The target was Ras suppressor protein 1 (RSU1, UniProt Q01730).

Target sequence: SKSLKKLVEESREKNQPEVDMSDRGISSMLDVNGLFSLAHITQLVLSHNKLTTVPPNVAELKNLEVLNFFNNQIEELPTQISSLQKLKHLNLGMNRLNTLPRGFGSSRLLEVLELTYNNLNEHSLPGNFFYLTTLRALYLSDNDFEILPPDIGKLTKLQILSLRDNDLISLPKEIGELTQLKELHIQGNRLTVLPPELGNLDLTGQKQVFKAENNPWVTPIADQFQLGVSHVFEYIRSETYKYLYGRHMQANPEPPKKNNDKSKKISRKPLAAKNK

Starting nanobody, numbered sequentially along its chain: QGQLVESGGGLVQPGGSLRLSCADAGQEFDLYAMAWYRQAPGKERELVARITSSGRTSYADSVKGRFTISRDNAKSTLYLQMNSLKPEDTAMYYCAATLKSEPMDLPSEYQYWGQGTRVTVSA

Predicted structure:
């Protein structure tokens, strides 16, 4: 493999738009000489490194469309991350984030946001998070969400929403406003009931995905899952279920206990060879 | 069924070229990471090349420099251009797709698979 210096020099000299610095043991972006002078690049991959922070200098890479920090140790992001106005894909999966910076929702072109395997919850989202109305895919799996804010309904272009392996005790009725949704992953939570408004979505067809296993569903819903996903959606659309759901919410039952099973922790396998 | 359908396989002499295609009948093609796998008789399925939803590519060492993976999101089609073919490239070639943003080499990382297209490179 080439040295970091060589990678930067080649990008500068040949005007190469994509730079892949994955699996290089990088602890700080500031240690990569000349990185921030590469104003022409559209893709920067820093996956599988040892980054703990991201410097404000990331904003100097004004033409970035793809920025990948997958599998680092990042604890916080600079507010300047949202000034990357051409950014379409941001991967922050497998990091140590417990909050997102103020103004994060100002990224006007963001289509894919990967936040799987962090320490986020509903309080981690800044006030303008749901201004990310261009999002088509949002991955929040393996975090600590107990609720999904109702403002999720503002993300009307979402086609994929993954909430796998959180601590969700409910879904807001606004989930039914996501009419472009094709894949919904809610397995591995603490869900007992589904909002009837979920029935507004077409998630039972051959080209759609609905994953909901490993939840403590109440018996009427659990019985429908045994028959198939189409039966679940038929049931939650029924007047019988709407009545029962209303009664369930009025009763305000105590949520199921959290599952502290360590098997849900992501396995951080060593990177295969550096060219993977 | 978001069905993946491969085409372009066939018989070719060593040193020849083939272009494999994988058409995706599903909707959200551009949001998936995609890969080509191959399986020779008596061997396990192995990764040939992969491409992320953002377009970043990766190749097995045995095909690097000879094969090129690409995608056309407007046509919902994945391609594998195979040049300088060798007898050891003989295999059934499969198209695969996943929602994972950074899939690893294991076939279990992929949720959707095609039926395969056969490539034979004979002397």
């Amino acid at each position: 493999s080439k040295s970091l210096k060589k990678l930067v020099e080649e990008s500068r000299e040949k005007n190469q738009p994509e730079v892949d610095m994955s699996d290089r043991g990088i602890s700080s972006m500031l240690d990569v000489n000349g990185l921030f002078s590469l104003a022409h690049i559209t893709q920067l991959v820093l996956s599988h490194n040892k980054l703990t922070t991201v410097p404000p200098n990331v904003a100097e890479l004004k033409n970035l469309e793809v920025l990948n920090f997958f599998n680092n140790q990042i604890e916080e992001l600079p507010t300047q991350i949202s000034s990357l106005q051409k950014l379409k894909h941001l991967n922050l999966g497998m990091n140590r984030l417990n909050t997102l910076p103020r103004g994060f929702g100002s990224s006007r072109l963001l289509e894919v946001l990967e936040l799987t395997y962090n320490n986020l919850n509903e309080h981690s989202l800044p006030g303008n998070f749901f201004y990310l109305t261009t999002l088509r895919a949002l991955y929040l799996s393996d975090n600590d969400f107990e609720i999904l804010p109702p403002d999720i309904g503002k993300l009307t272009k979402l086609q994929i929403l993954s909430l796998r392996d959180n601590d969700l005790i409910s879904l807001p009725k606004e989930i039914g406003e996501l009419t472009q949704l094709k894949e919904l992953h809610i397995q591995g939570n603490r869900l007992t009931v589904l909002p009837p408004e979920l029935g507004n979505l077409d998630l039972t067809g051959q080209k759609q995905v609905f994953k909901a296993e490993n939840n403590p569903w109440v018996t009427p819903i659990a019985d429908q899952f045994q028959l198939g996903v189409s039966h679940v959606f038929e049931y939650i659309r029924s007047e019988t279920y709407k009545y029962l759901y209303g009664r369930h919410m009025q009763a305000n039952p105590e949520p199921p206990k959290k599952n502290n099973d360590k098997s849900k922790k992501i396995s951080r396998k060593p990177l295969a060879a550096k060219n993977k | 069924q978001g069905q993946l359908v491969e085409s372009g396989g066939g018989l070719v002499q060593p040193g020849g070229s083939l272009r494999l295609s994988c058409a995706d009948a599903g909707q959200e093609f551009d949001l998936y990471a995609m890969a080509w796998y191959r399986q020779a008789p008596g061997k396990e399925r192995e990764l040939v090349a992969r491409i992320t939803s953002s377009g970043r590519t990766s190749y097995a060492d045995s095909v690097k420099g000879r094969f090129t993976i690409s995608r056309d999101n407007a046509k919902s089609t994945l391609y594998l251009q195979m040049n300088s073919l060798k007898p050891e490239d003989t295999a059934m070639y499969y198209c695969a797709a996943t929602l994972k943003s950074e899939p690893m080499d294991l076939p279990s990382e992929y949720q959707y698979w095609g039926q395969g297209t056969r490539v034979t490179v004979s002397a």

Nothing here was measured in an experiment; the structures and binding outcomes are all computed predictions.

## Round 1: position 58

We began with S to E at position 58, in the binder's CDR2. With this swap in place, the starting design, our first incumbent, was predicted to be roughly matched as a binder.

S58 had made no lasting contact with the target, so there may have been little to lose. The variant could not be placed reliably on the target, which left us unable to say what the glutamate did. The incumbent stayed.

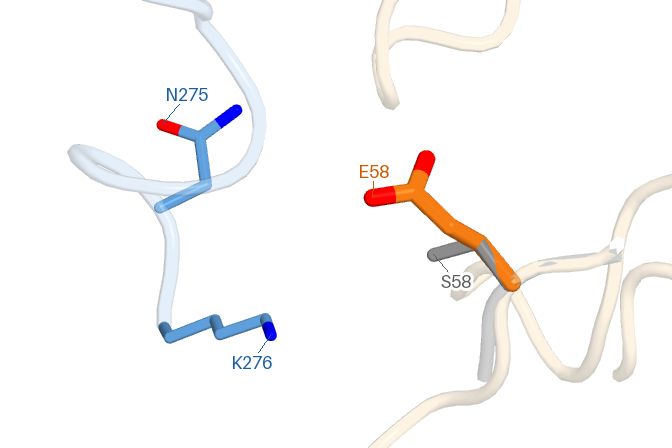
S to E at binder position 58, with the old side chain in gray, the new one in orange, and target residues N275 and K276 in blue. These views use one predicted model apiece and draw its polar contacts as dashes; the text goes by what most predictions agree on, which may be fewer bonds.

## Round 2: position 27

Next came Q to R at position 27, in CDR1, and predicted affinity was about level with the incumbent's.

Q27 had only grazed the target's K182 and K207. Arginine found no steady partner, perhaps because two lysines offer little to another positive charge. Elsewhere, binder M104 gained contact with target N275, while binder L99 lost its packing against I160 and H185, and binder S101 its packing against E114. The swap was not kept.

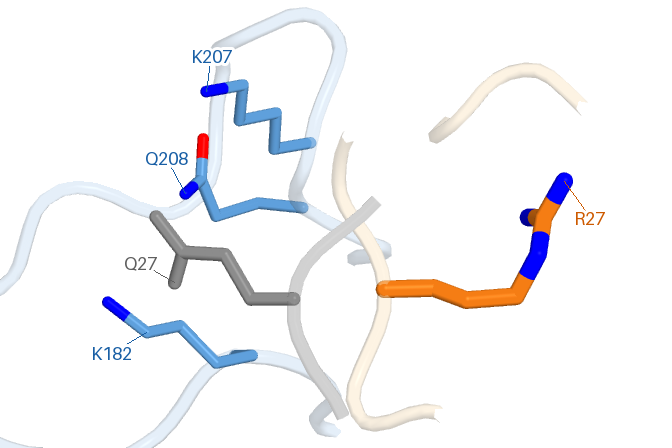
Q to R at binder position 27, with target residues K182, K207 and Q208.

## Round 3: positions 53 and 101

This round paired S to T at position 53, in CDR2, with S to R at position 101, in CDR3. Together they weakened predicted binding.

In the incumbent, S53 lightly touched target H89, while S101 hydrogen-bonded to target N91 and rested against E114. The variant gave no trustworthy pose. Arginine might look like a natural partner for E114, but it may have been too long for a place that serine had filled. We could not separate its effect from the threonine's, and both were dropped.

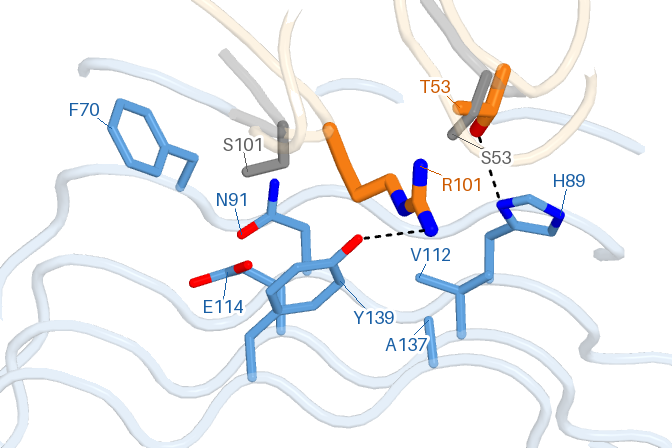
S to R at binder position 101 and S to T at position 53, with target residues including H89, N91, E114 and Y139.

## Round 4: positions 58 and 101

Here we had S to R at position 58 and S to T at position 101. Once both went in, the incumbent was predicted to be outperformed by a wide margin.

Where S58 had had no regular partner, R58 reached the target's A273. T101 preserved serine's hydrogen bond to target N91 and its packing against E114, and added a hydrogen bond to E114 and packing against Y139. Threonine keeps the hydroxyl and adds just a methyl group, so it plausibly filled this polar site more snugly. The credit belonged to the pair, and both were carried into the new incumbent.

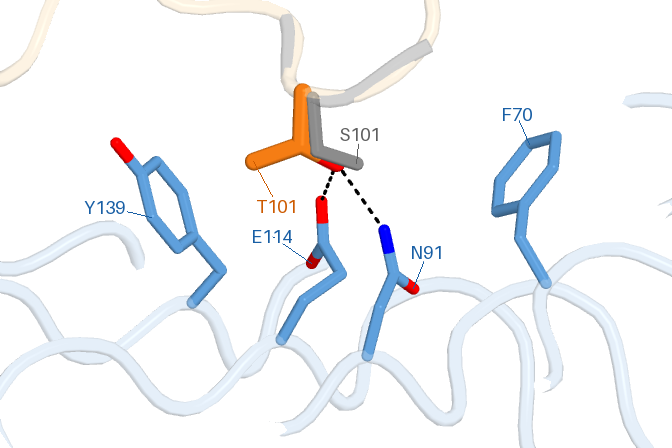
S to T at binder position 101, with target residues F70, N91, E114 and Y139.

## Round 5: position 102

The next variant carried E to Q at position 102, in CDR3, and its computed affinity fell far below the incumbent's.

E102 had hydrogen-bonded to target N68 and lain against F70. Glutamine has nearly the same shape, but it removes the charge and replaces one oxygen acceptor with an amide donor. That suggested the carboxylate itself mattered, although without a dependable pose we could not see how. E102 stayed.

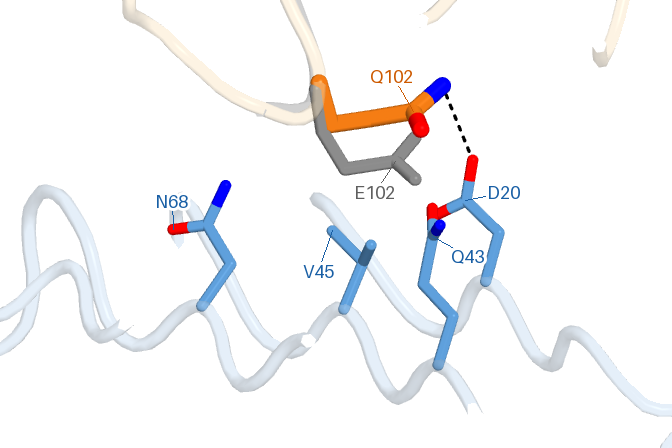
E to Q at binder position 102, with the old binder laid onto the new pose and target residues D20, Q43, V45 and N68 shown.

## Round 6: position 28

Back in CDR1, the swap was E to W at position 28. It sharply weakened modelled binding.

The incumbent's E28 lay against target K182. Tryptophan removed a negative charge beside that lysine and brought in a large, rigid ring system. The bulk may have been hard to accommodate, but the variant's placement was too uncertain to show a clash. The incumbent held.

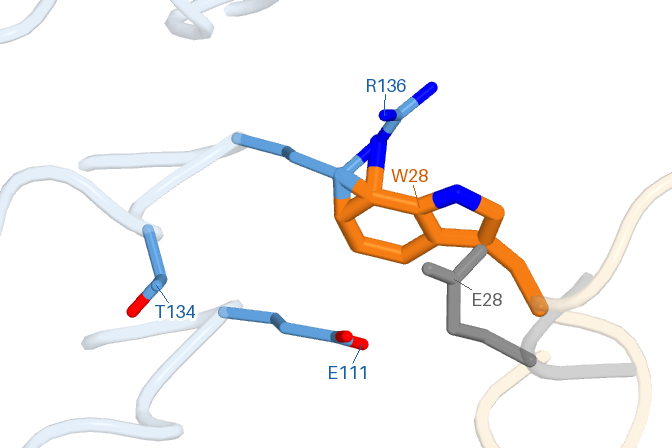
E to W at binder position 28, with the old binder overlaid on the new pose and target residues E111, T134 and R136 shown.

## Round 7: positions 32 and 58

We then saw Y to F at position 32, in CDR1, together with R to S at position 58. With these made, the incumbent was expected to remain much the better binder.

Y32 had hydrogen-bonded to target E183, and phenylalanine lacks the hydroxyl needed for that bond. Restoring serine at 58 also took away the long side chain that had reached target A273. Either loss could have mattered, and no reliable pose emerged to help us weigh them. Y32 and R58 were retained.

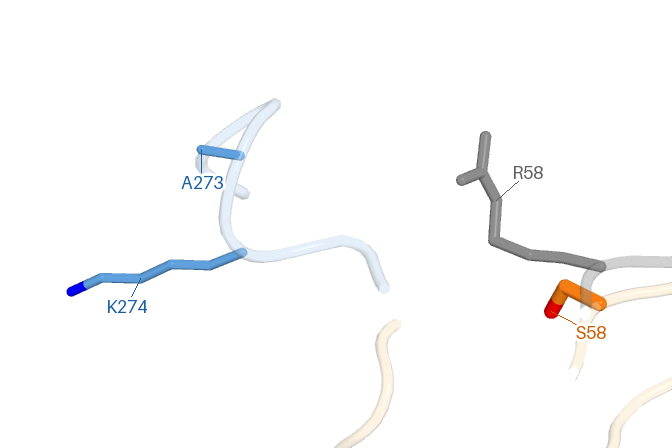
R to S at binder position 58, with target residues A273 and K274.

## Round 8: position 101

This variant had T to Y at position 101, and predicted affinity dropped steeply relative to the incumbent.

Recall that T101 hydrogen-bonded to the target's N91 and E114 while packing against E114 and Y139. Tyrosine also carries a hydroxyl, but at the far end of a ring, well away from where threonine held it. No convincing pose was found, so poor fit remained an inference, though one consistent with the arginine variant in round 3. T101 stayed.

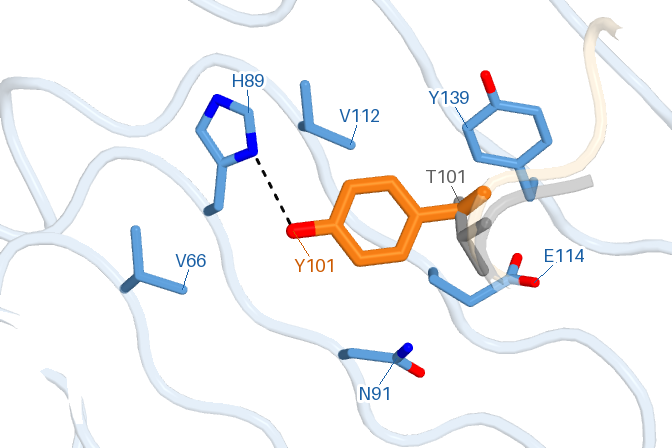
T to Y at binder position 101, with target residues including H89, N91, E114 and Y139.

## Round 9: position 28

The next swap was E to T at position 28. It strengthened predicted binding.

E28 had packed only against target K182. T28 kept that contact, added packing against I160 and hydrogen-bonded to E183. Its neighbour in the binder, Q27, also settled against the target's K182 and K207 and hydrogen-bonded to Q208.

Why might threonine have suited this spot? It offers a methyl group to a hydrophobic isoleucine and a hydroxyl to an acidic residue that glutamate would tend to repel, all without tryptophan's bulk. T28 joined the incumbent.

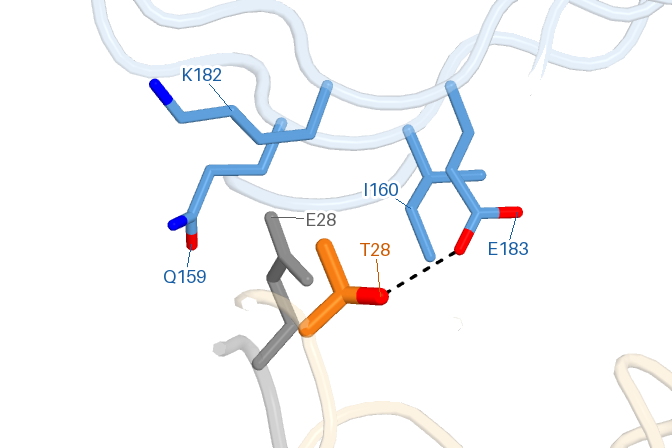
E to T at binder position 28, with target residues Q159, I160, K182 and E183.

## Round 10: positions 28 and 54

This round combined T to Q at position 28 with S to W at position 54, in CDR2. Given those swaps, the incumbent was predicted to be the better binder.

Q28 still touched target K182 and hydrogen-bonded to E183, but the packing against I160 went, as did binder Q27's contacts with K182, K207 and Q208. W54, for all its size, only repeated serine's contacts: a backbone hydrogen bond to target Q43 and packing against V66 and H89.

Meanwhile, binder R58 came to rest against target K274, and both R58 and binder K64 brought positive charge close to that lysine. The lost CDR1 contacts and this repulsion could each have contributed. Neither swap was kept.

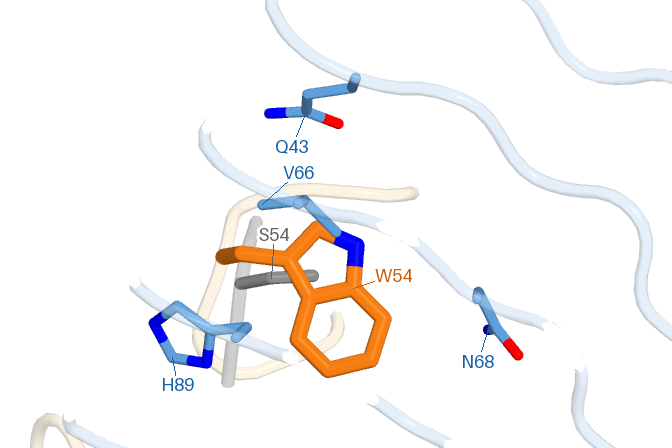
S to W at binder position 54, with target residues Q43, V66, N68 and H89.

## Round 11: positions 53 and 54

Two CDR2 neighbours changed together, S to V at position 53 and S to P at position 54. The pair strengthened computed binding.

The contacts did not explain the gain. V53 brushed target H89 just as serine had, while P54 kept the backbone hydrogen bond to target Q43 and the packing against V66, but no longer packed against H89. Proline and valine both restrict backbone motion, so they may have steadied the loop in a useful shape. Both were carried forward, with their separate contributions unknown.

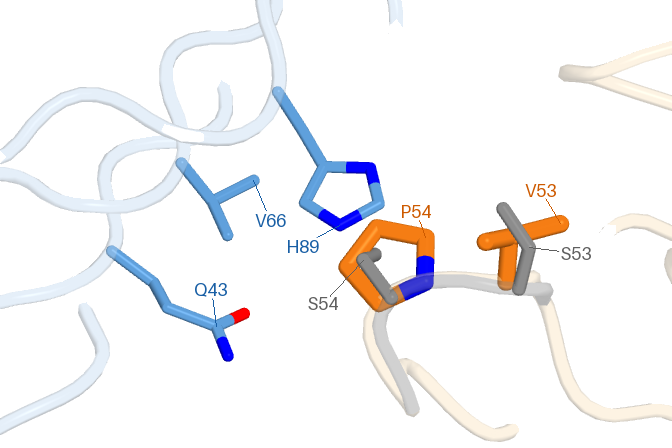
S to P at binder position 54 and S to V at position 53, with target residues Q43, V66 and H89.

## Round 12: position 27

We came next to Q to E at position 27. It left predicted binding essentially unchanged.

Like glutamine, E27 lay against the target's K182 and K207. It added a salt bridge with K182 and a backbone hydrogen bond to Q159, but gave up the hydrogen bond to Q208, and binder T101 lost its packing against target Y139. The attractive charge pair seemed to be part of an even trade, and Q27 stayed.

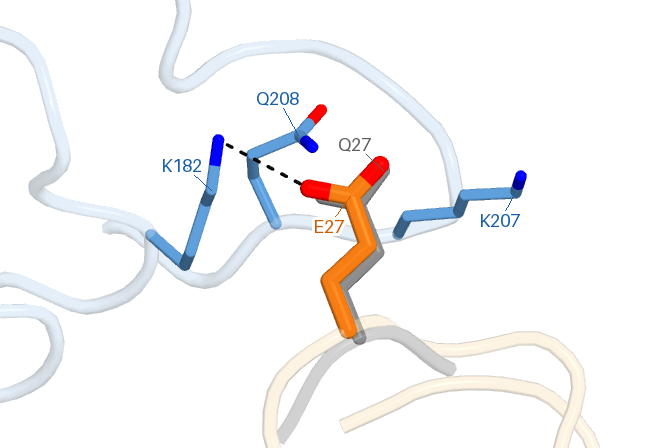
Q to E at binder position 27, with target residues K182, K207 and Q208.

## Round 13: position 104

Over in CDR3, the swap was M to W at position 104. With it, the incumbent was expected to be about equalled as a binder.

M104 had only skimmed the target's A273 and K274. W104 packed against target H48, K269 and K274, and binder R58 gained a hydrogen bond to N275. Most of those partners lay near the target's C-terminus, where flexibility might have limited their value, but the contacts alone did not account for the tie. M104 remained.

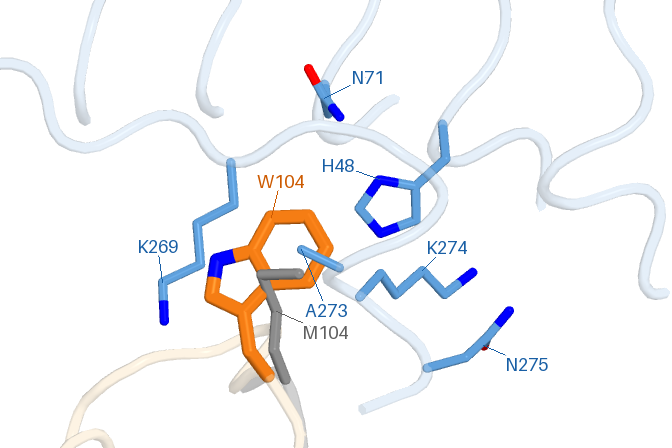
M to W at binder position 104, with target residues including H48, K269, A273 and K274.

## Round 14: positions 27 and 99

This variant joined Q to D at position 27 with L to Y at position 99, in CDR3. Its modelled affinity roughly matched the incumbent's.

D27 packed against target K182 and formed a salt bridge with it, but lacked glutamine's contacts with K207 and Q208. Y99 kept leucine's packing against target Y139 and H185 and added a backbone hydrogen bond to Y139, while losing I160.

Binder T28 also lost its contacts with I160 and E183, and binder Q1 moved its hydrogen bonding from target E183 to Q206 and Q208. Gains and losses appeared to balance, and the incumbent stood.

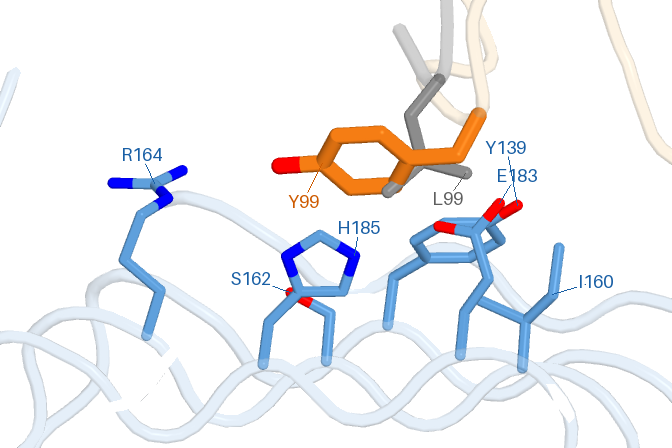
L to Y at binder position 99, with target residues including Y139, I160, E183 and H185.

## What this target wanted from a binder

The best design overall came from round 11, and it was predicted to bind far better than the start, with a confidently modelled interface. It carried E to T at position 28, S to V at position 53, S to P at position 54, S to R at position 58 and S to T at position 101.

Final sequence: QGQLVESGGGLVQPGGSLRLSCADAGQTFDLYAMAWYRQAPGKERELVARITVPGRTRYADSVKGRFTISRDNAKSTLYLQMNSLKPEDTAMYYCAATLKTEPMDLPSEYQYWGQGTRVTVSA

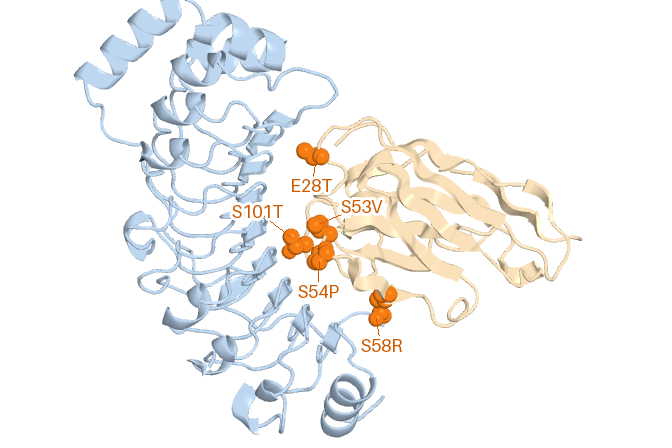
The whole final complex, with the target in pale blue, the binder in pale orange, and side chains that differ from the start as orange spheres.

The predictions favored compact side chains that could both pack and hydrogen-bond against the target's strands. Binder T28 did this with I160 and E183, and binder T101 with N91, E114 and Y139. They also favored glutamate over glutamine at binder position 102, facing target N68 and F70, and the pairing of V53 with P54 near target Q43 and V66.

Around those positions, binder D30 and R56 formed salt bridges with target R136 and D20, respectively, and binder L31 packed against R136, A137, Q159 and I160; none of these three was varied. Binder position 99 supplied packing against Y139 and H185, as either leucine or tyrosine. Keeping binder Y32, with its hydroxyl for E183, and R58 was favored jointly, although R58 had no steady contact in the final model.

The predictions argued against tryptophan at 28 and tyrosine at 101. From paired swaps only, they also cautioned against arginine at 101, glutamine at 28 and tryptophan at 54. A charge at 27 or a larger side chain at 104 brought no clear predicted benefit, so the designs favored here were those whose swaps fitted the local surface while leaving their neighbours' contacts intact.